Designing a minibinder against SPC25

The target is the kinetochore protein SPC25 from Clytia hemisphaerica.

Target sequence: MFSATSCDDIDTLITQGQKKQCNFSNWTEQSRDFLLKQKTSRILETQKNQEDMKQIQQETKEFIKISKITEFSNAQANDIKCLSEELVKLKAQSWQKNLLSKTKAEKLEENQNTVKQKSEEVADTEKNVAKHLEKLEKGLSFFEEHLGLKVLSNPDDHLTFKFTKIDEMNQDKEFSFNLAVEGSPGKYTVSDYSVSIPDLEVSVQELNEGNDLKKFICFMRNSFKKSTTVQQ

Starting minibinder: DKDKDFDKDDDKDYSDEEVLKISNEFYDEIFEAMQAGDWDKAVDLLTSFIKFLKKHSKDPDLWMGALAVTVNVLLLKKFMEKAL

This is the structural model for those sequences.
Amino acid sequence: MFSATSCDDIDTLITQGQKKQCNFSNWTEQSRDFLLKQKTSRILETQKNQEDMKQIQQETKEFIKISKITEFSNAQANDIKCLSEELVKLKAQSWQKNLLSKTKAEKLEENQNTVKQKSEEVADTEKNVAKHLEKLEKGLSFFEEHLGLKVLSNPDDHLTFKFTKIDEMNQDKEFSFNLAVEGSPGKYTVSDYSVSIPDLEVSVQELNEGNDLKKFICFMRNSFKKSTTVQQ
Amino acid sequence: DKDKDFDKDDDKDYSDEEVLKISNEFYDEIFEAMQAGDWDKAVDLLTSFIKFLKKHSKDPDLWMGALAVTVNVLLLKKFMEKAL
């Protein structure tokens, strides 16, 4: 598994690592798109179930109306022959609508159970997502130590990046920006940067085209560094 | 795999080539876990990768790579939470 063979040179291994990081970034983007499509499908299914319920309610209302008509038809002896034929016809129509209403009620109950199951799965997924975020966030302190970069996970879908040791005159000064994924398809957006950054828009476009977060973060650090030397 | 931990070799000096090869193996394993939907395994592997780098490498390029994977996982999890 671990091999120190002389067949692999360092440049090849670095290139392989960079390619693997980029492939991972591309896969996460595809995964986000897939999840959005699943959410849309669930919304459409829910809307259809609501429409079916409204139809069942209307059909039930019509059944009650027909039953009341049938009750009044028994009041007159001379009309019994004609009303008896009409009653048989109305009872047959009532029976057919009752069977249809029963079939739709059974389908609605089945759909309600499916929605309940999916709601429980969604709640379980939310709990697991929150657990995974908390676990990863606890690991972020090592990046501050080794890169001079603090990464904060904000509740509002942003990650905040804070660099220190940029300004030689004040090494504790923080330079920051926010990163999020927005839209469909999901694209990186950058906001709340602490100083104006030349060519930021071009670099964000390159990030979205190439999915190379490492290159972008290095660009941001270098840009913050340049801002301290040019302002003087 | 949860039982695979590099703690035992704390005093071992890895060459730069060995560190890169181990890092590439971590990338592959994390990717496989994510594709399988095994998020607990993927997070454990990523944590193990970060611990490996802490003990055996000060190379900023490797640390930036680990950061990029971590950021992608965090953003995907936030997107999943928002989509629900």
């Amino acid at each position: 598994m671990f091999s120190a063979t002389s067949c692999d040179d360092i440049d090849t291994l670095i290139t392989q690592g960079q390619k693997k990081q980029c492939n991972f970034s591309n896969w996460t983007e595809q995964s986000r798109d897939f999840l959005l499509k699943q959410k849309t499908s669930r919304i459409l299914e829910t809307q259809k179930n609501q429409e079916d319920m409204k139809q069942i309610q209307q059909e039930t209302k019509e059944f009650i109306k027909i039953s009341k008509i049938t009750e009044f038809s028994n009041a007159q002896a001379n009309d019994i022959k004609c009303l008896s034929e009409e009653l048989v016809k109305l009872k047959a129509q009532s029976w057919q609508k009752n069977l249809l209403s029963k079939t739709k009620a059974e389908k609605l109950e089945e759909n309600q159970n499916t929605v309940k199951q999916k709601s429980e799965e969604v709640a379980d997924t939310e709990k697991n997502v929150a657990k995974h975020l908390e676990k990863l966030e606890k690991g972020l302190s090592f990046f501050e130590e080794h890169l001079g970069l603090k990464v904060l996970s904000n509740p509002d879908d942003h990650l905040t990046f804070k660099f220190t040791k940029i300004d030689e005159m004040n090494q504790d000064k923080e330079f920051s920006f926010n990163l999020a994924v927005e839209g469909s398809p999901g694209k990186y957006t950058v906001s709340d940067y602490s100083v104006s950054i030349p060519d930021l828009e071009v670099s964000v476009q390159e990030l979205n085209e190439g999915n190379d977060l490492k290159k972008f973060i290095c660009f941001m650090r270098n840009s913050f560094k340049k801002s301290t030397t040019v302002q003087q | 795999d949860k039982d695979k931990d590099f703690d035992k070799d704390d005093d071992k000096d890895y060459s730069d080539e060995e560190v890169l090869k181990i890092s590439n193996e971590f990338y592959d394993e994390i990717f496989e876990a994510m594709q399988a939907g095994d998020w607990d395994k993927a997070v454990d592997l990523l944590t193990s990768f970060i611990k490996f780098l802490k003990k055996h490498s000060k190379d900023p390029d490797l640390w930036m790579g680990a950061l990029a994977v971590t950021v992608n996982v965090l953003l995907l999890k936030k997107f999943m939470e928002k989509a629900l």

The structures and binding effects described here all come from computer prediction, so they are informed guesses rather than measurements.

The A83→V mutant should bind the target about as well as the baseline, meaning the best design so far, which here is the starting one. A83, at the end of the binder's third helix, makes a backbone hydrogen bond to target K39. Valine keeps that bond and adds side-chain contact with target L35, L36 and K39. The extra nonpolar surface seems to count for little here, and the substitution is not kept.

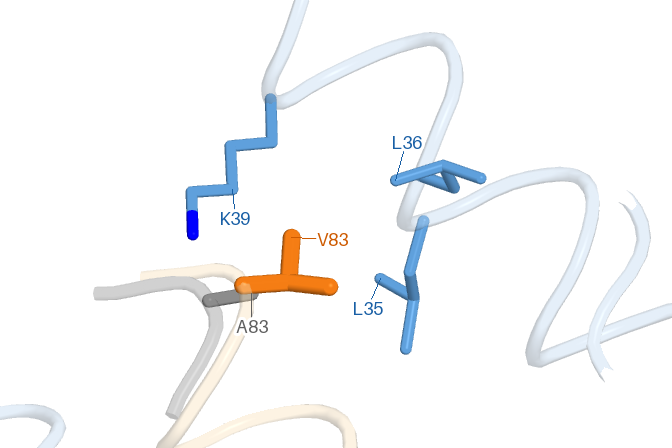
A83→V with target L35, L36 and K39, showing the old side chain in gray, the new one in orange and target residues in blue. Each close-up shows one of several predicted models, with close polar atoms joined by dashes; the text counts only contacts that most of the models share.

Predicted binding after D61→Q is essentially unchanged. D61, early in the binder's third helix, forms a salt bridge with target K214. Glutamine gives up the charge but lies against the same lysine and hydrogen bonds to it, while binder E17 ends up near the like-charged target D9. One polar attachment to K214 may simply be replacing another. The baseline keeps its aspartate.

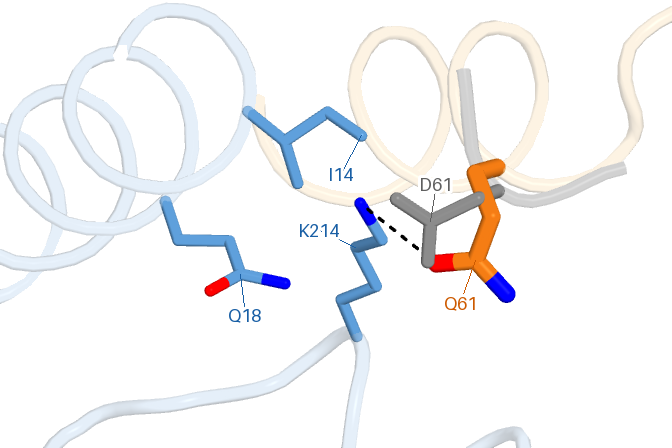
D61→Q with target I14, Q18 and K214.

For the binder carrying A66→K, the modelled association is disfavored relative to the baseline. A66 sits in the third helix, against the ring of target F143. The mutant cannot be placed on the target with confidence, so the lysine's contacts are unknown. A plausible reading is that a long, charged side chain fits poorly where a methyl group meets an aromatic ring. Alanine stays.

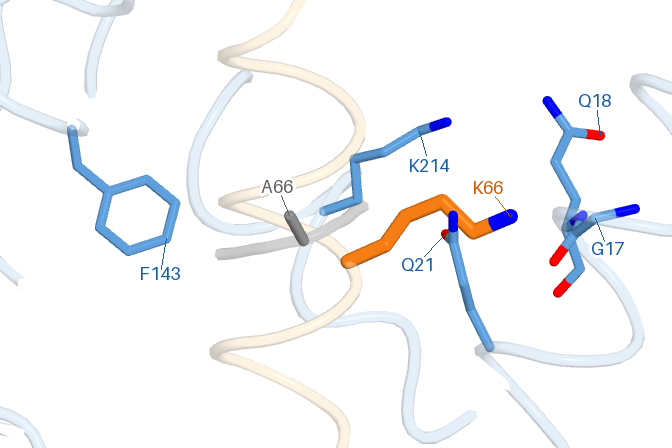
A66→K laid onto the earlier design's pose, with target G17, Q18, Q21, F143 and K214.

The F6→L mutant should bind much as the baseline does. Position 6 lies in the loop at the binder's N-terminus, and neither phenylalanine nor leucine makes lasting contact with the target, so there is probably little to gain or lose. The substitution is set aside.

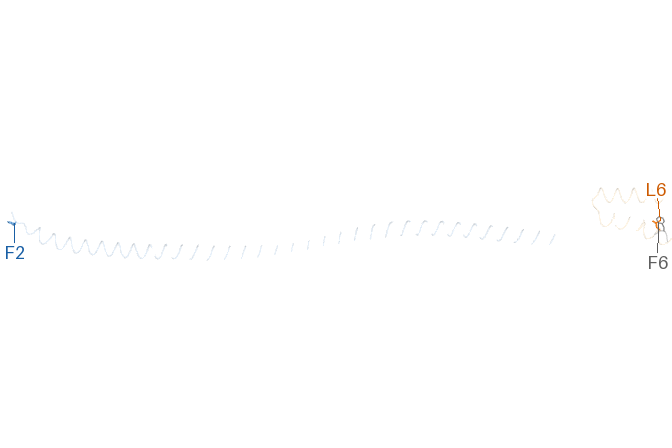
F6→L with target F2.

After F31→L, binding is expected to stay about level. F31, in the binder's first helix, rests against target F24 and W27, and leucine reaches the same residues. An aromatic ring apparently offers no advantage over a smaller hydrophobic side chain here. The baseline is unchanged.

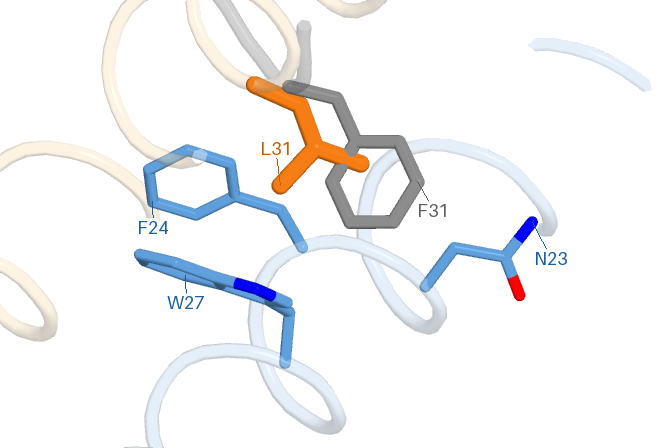
F31→L with target N23, F24 and W27.

With Q35→N and A83→D together, the predicted association is on par with the baseline. In the binder's first helix, Q35 leans on target W27, and the shorter asparagine loses that contact. Aspartate at 83 loses the backbone hydrogen bond to target K39. Elsewhere, binder D61 gains a backbone hydrogen bond to target K214, and binder L75 reaches target L179. Either the lost contacts are minor or the gains offset them. Neither substitution is kept.

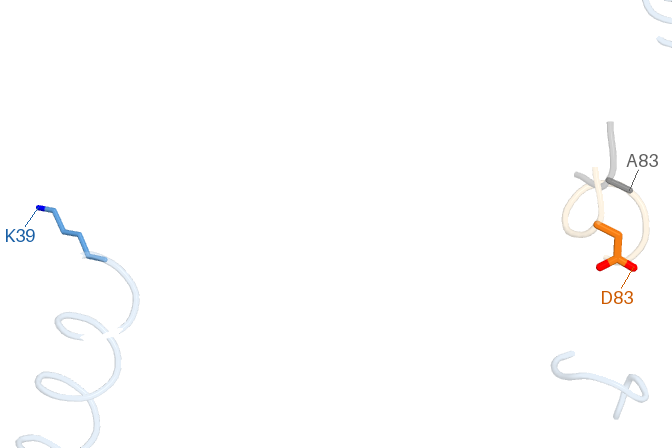
A83→D with target K39.

The mutant combining F6→M and W39→Y should bind about as avidly as the baseline. Methionine at 6 stays clear of the target, like the residues before it. W39, in the binder's second helix, lies against target H132, and the smaller tyrosine does not hold that contact. Binder D40 now leans on H132, and binder T70 meets target L136 while binder V43 leaves it. The contacts seem to be redistributed with little net effect, and the baseline stands.

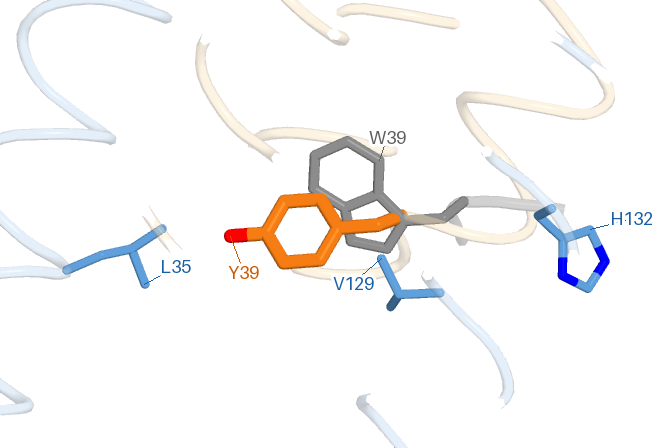
W39→Y with target L35, V129 and H132.

Binding after E18→D and N72→V is predicted to be reduced. E18, in the binder's first helix, has no persistent partner on the target. N72, in the third, nestles against target F24, S25 and T28 and hydrogen bonds to S25 and Y188. The mutant yields no reliable bound arrangement. Valine cannot make those side-chain hydrogen bonds and is less comfortable in a helix, which makes it the likelier cause, although the substitutions are not tested separately. Both are dropped.

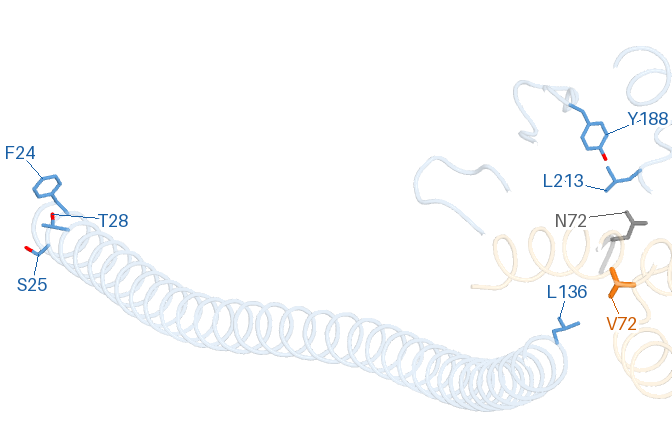
N72→V with target F24, S25, T28, L136, Y188 and L213.

For the binder carrying L74→Y, the computed association is favored over the baseline. L74, in the third helix, touches target L136 and L159. Tyrosine keeps these, extends to target L133, E137 and S153, and hydrogen bonds to E137. Nearby, binder K78 trades hydrogen bonds with target S153 and N154 for a salt bridge with D157, and binder A68 and T70 pick up target K214 and L140, respectively. The larger ring probably fills more of the space between the target's helix and strands, with its hydroxyl suited to the polar rim. This mutant becomes the baseline.

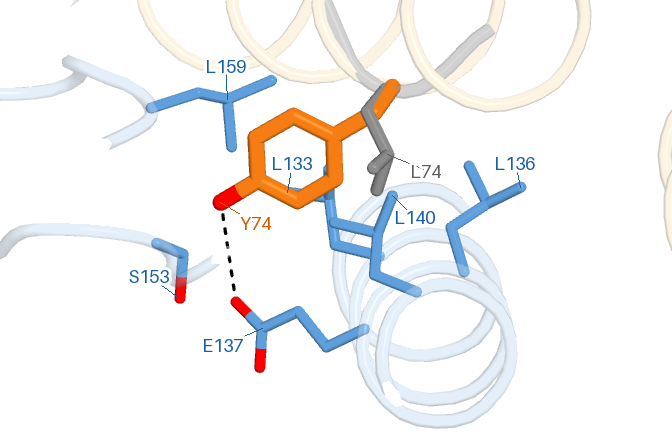
L74→Y with target L133, L136, E137, L140, S153 and L159.

The mutant with L75→F and M80→Q should bind the target far more avidly than the baseline. Both positions are in the binder's third helix. L75 lies on the target's strands at L159, V181 and Y188, and phenylalanine covers these along with L179 and A180. M80 contacts target L35, whereas glutamine only grazes V129. Broader coverage of a hydrophobic surface by F75 is an appealing explanation, but its effect cannot be separated from that of Q80.

The predicted gain comes even though binder A68 leaves target K214 and binder Y74 loses its hydrogen bond to target E137, which suggests that this bond is dispensable. Both substitutions join the baseline.

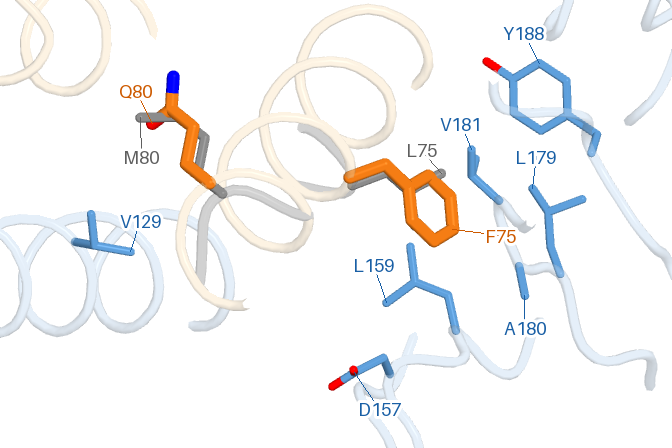
L75→F and M80→Q with target V129, D157, L159, L179, A180, V181 and Y188.

Predicted binding after T47→Q is about the same. T47, in the binder's second helix, does not consistently reach the target, while the longer glutamine rests against target K135. Touching a flexible lysine without pairing with its charge may be worth little. The substitution is not carried forward.

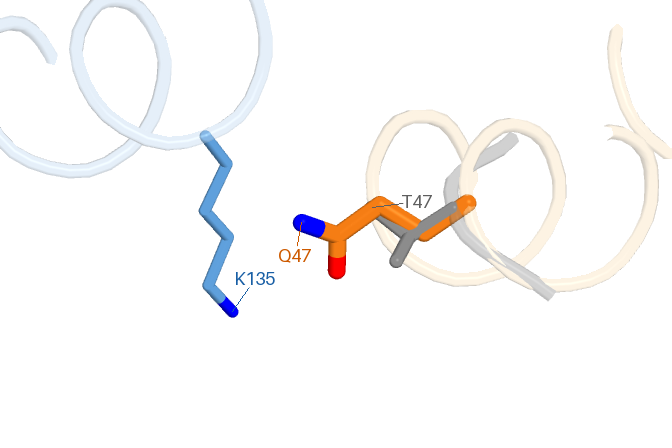
T47→Q with target K135.

For the binder carrying F79→Q, the modelled association matches the baseline. F79, in the third helix, touched target R32 in the starting design but has no stable contact by this stage. Glutamine just brushes target V181. The position appears peripheral enough to accept either side chain, and phenylalanine remains.

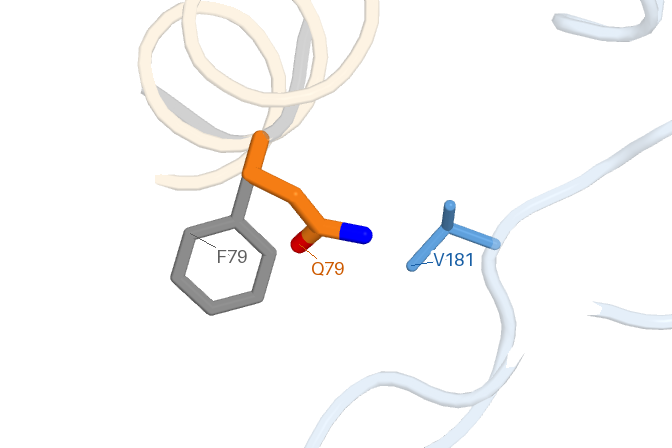
F79→Q with target V181.

The mutant pairing K54→D with G65→D should bind more avidly than the baseline. K54, in the binder's second helix, only skims target F142, E145 and H146. Aspartate settles against F142 and hydrogen bonds to H146, though it also brings a negative charge close to E145. In the third helix, G65 has only glancing contact with target K214, and aspartate forms a salt bridge with it. Replacing glycine may also steady the helix. The new polar contacts presumably outweigh the repulsion, but either substitution could be responsible. Both are kept.

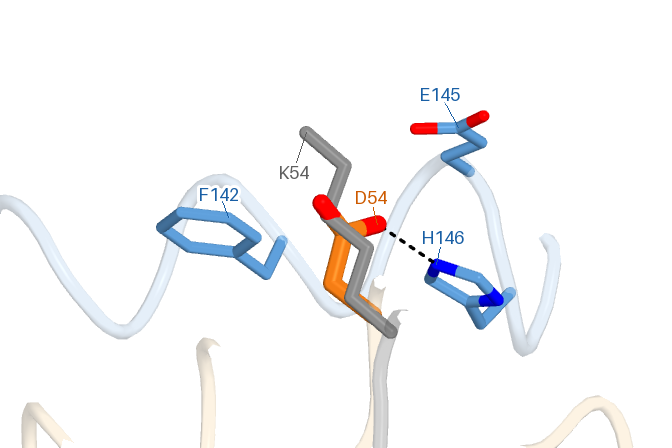
K54→D with target F142, E145 and H146.

After I50→F and L84→K, binding is expected to weaken. I50, in the binder's second helix, sits against target G139, F142 and F143, and phenylalanine reaches nothing new. L84, the binder's last residue, rests on target T125 and E126, whereas lysine merely grazes V122. Binder W63 and Y74 gain hydrogen bonds to target H146 and S153, respectively, but binder T70 loses target L140, Y74 loses E137, and K77 loses L136. The bulkier ring may nudge the helices out of place, or the terminal leucine may be missed. Neither substitution is retained.

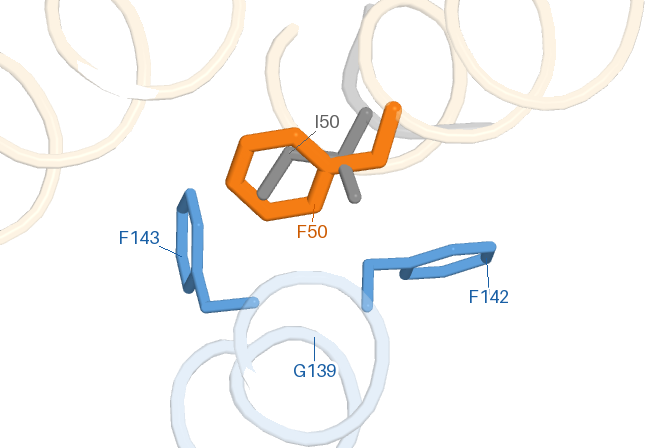
I50→F with target G139, F142 and F143.

With D44→N and L46→E, both in the binder's second helix, the predicted association is disfavored relative to the baseline. Asparagine reduces D44's salt bridge with target K135 to a hydrogen bond. Glutamate at 46, like leucine, has only marginal contact with target L136, but it places a charge beside that nonpolar residue and might disturb the binder's own core. Binder D40 also loses its salt bridge with target K131, while binder I50 and T70 lose target G139 and L140, respectively. Either substitution could be loosening this side of the interface, and both are dropped.

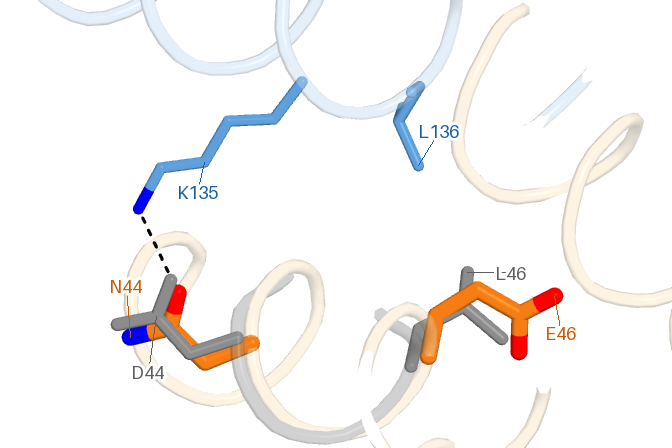
D44→N and L46→E with target K135 and L136.

The best design overall carries K54→D, G65→D, L74→Y, L75→F and M80→Q. It is predicted to bind far better than the starting design, with a confidently modelled interface.

Final minibinder: DKDKDFDKDDDKDYSDEEVLKISNEFYDEIFEAMQAGDWDKAVDLLTSFIKFLDKHSKDPDLWMDALAVTVNVYFLKKFQEKAL

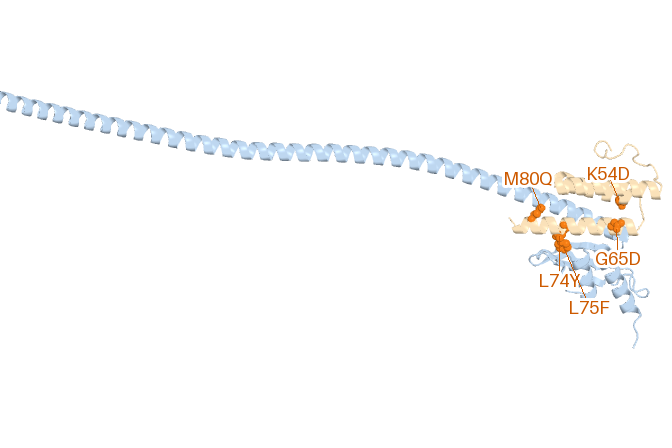
The whole final complex, with the target in pale blue, the binder in pale orange and side chains that differ from the start as orange spheres.

The predictions favor a binder that grips SPC25 through its second and third helices. The starting design's first-helix contacts with the target's N-terminal region are absent from the final interface. At the center, the favored side chains are hydrophobic. Binder I50, W63, M64, A66 and L67 cover the patch around target F142, F143, L147 and I217, and binder V71 meets target L159, F161 and L213. Large aromatics suit positions 74 and 75, with tyrosine spanning target L133, L136 and L159 and phenylalanine lying across the strands at L179, V181 and Y188. Of the adopted substitutions, only the tyrosine is tested alone.

Around that center, the predictions favor complementary polar groups. Binder D40 and D44 pair with target K131 and K135, binder D61 and D65 with target K214, and binder K78 and K82 with target D157, though glutamine does about as well at 61. Binder D54 and N72 hydrogen bond to target H146 and Y188, respectively.

The clearest thing to avoid is lysine in place of the small A66. More tentatively, since each comes from a double mutant, the predictions argue against valine at 72, extra bulk at 50, lysine at 84, a neutral residue at 44 and a negative charge at 46. The substitutions tried at binder positions 6, 31, 35, 39, 47, 79 and 83 make little difference to predicted binding.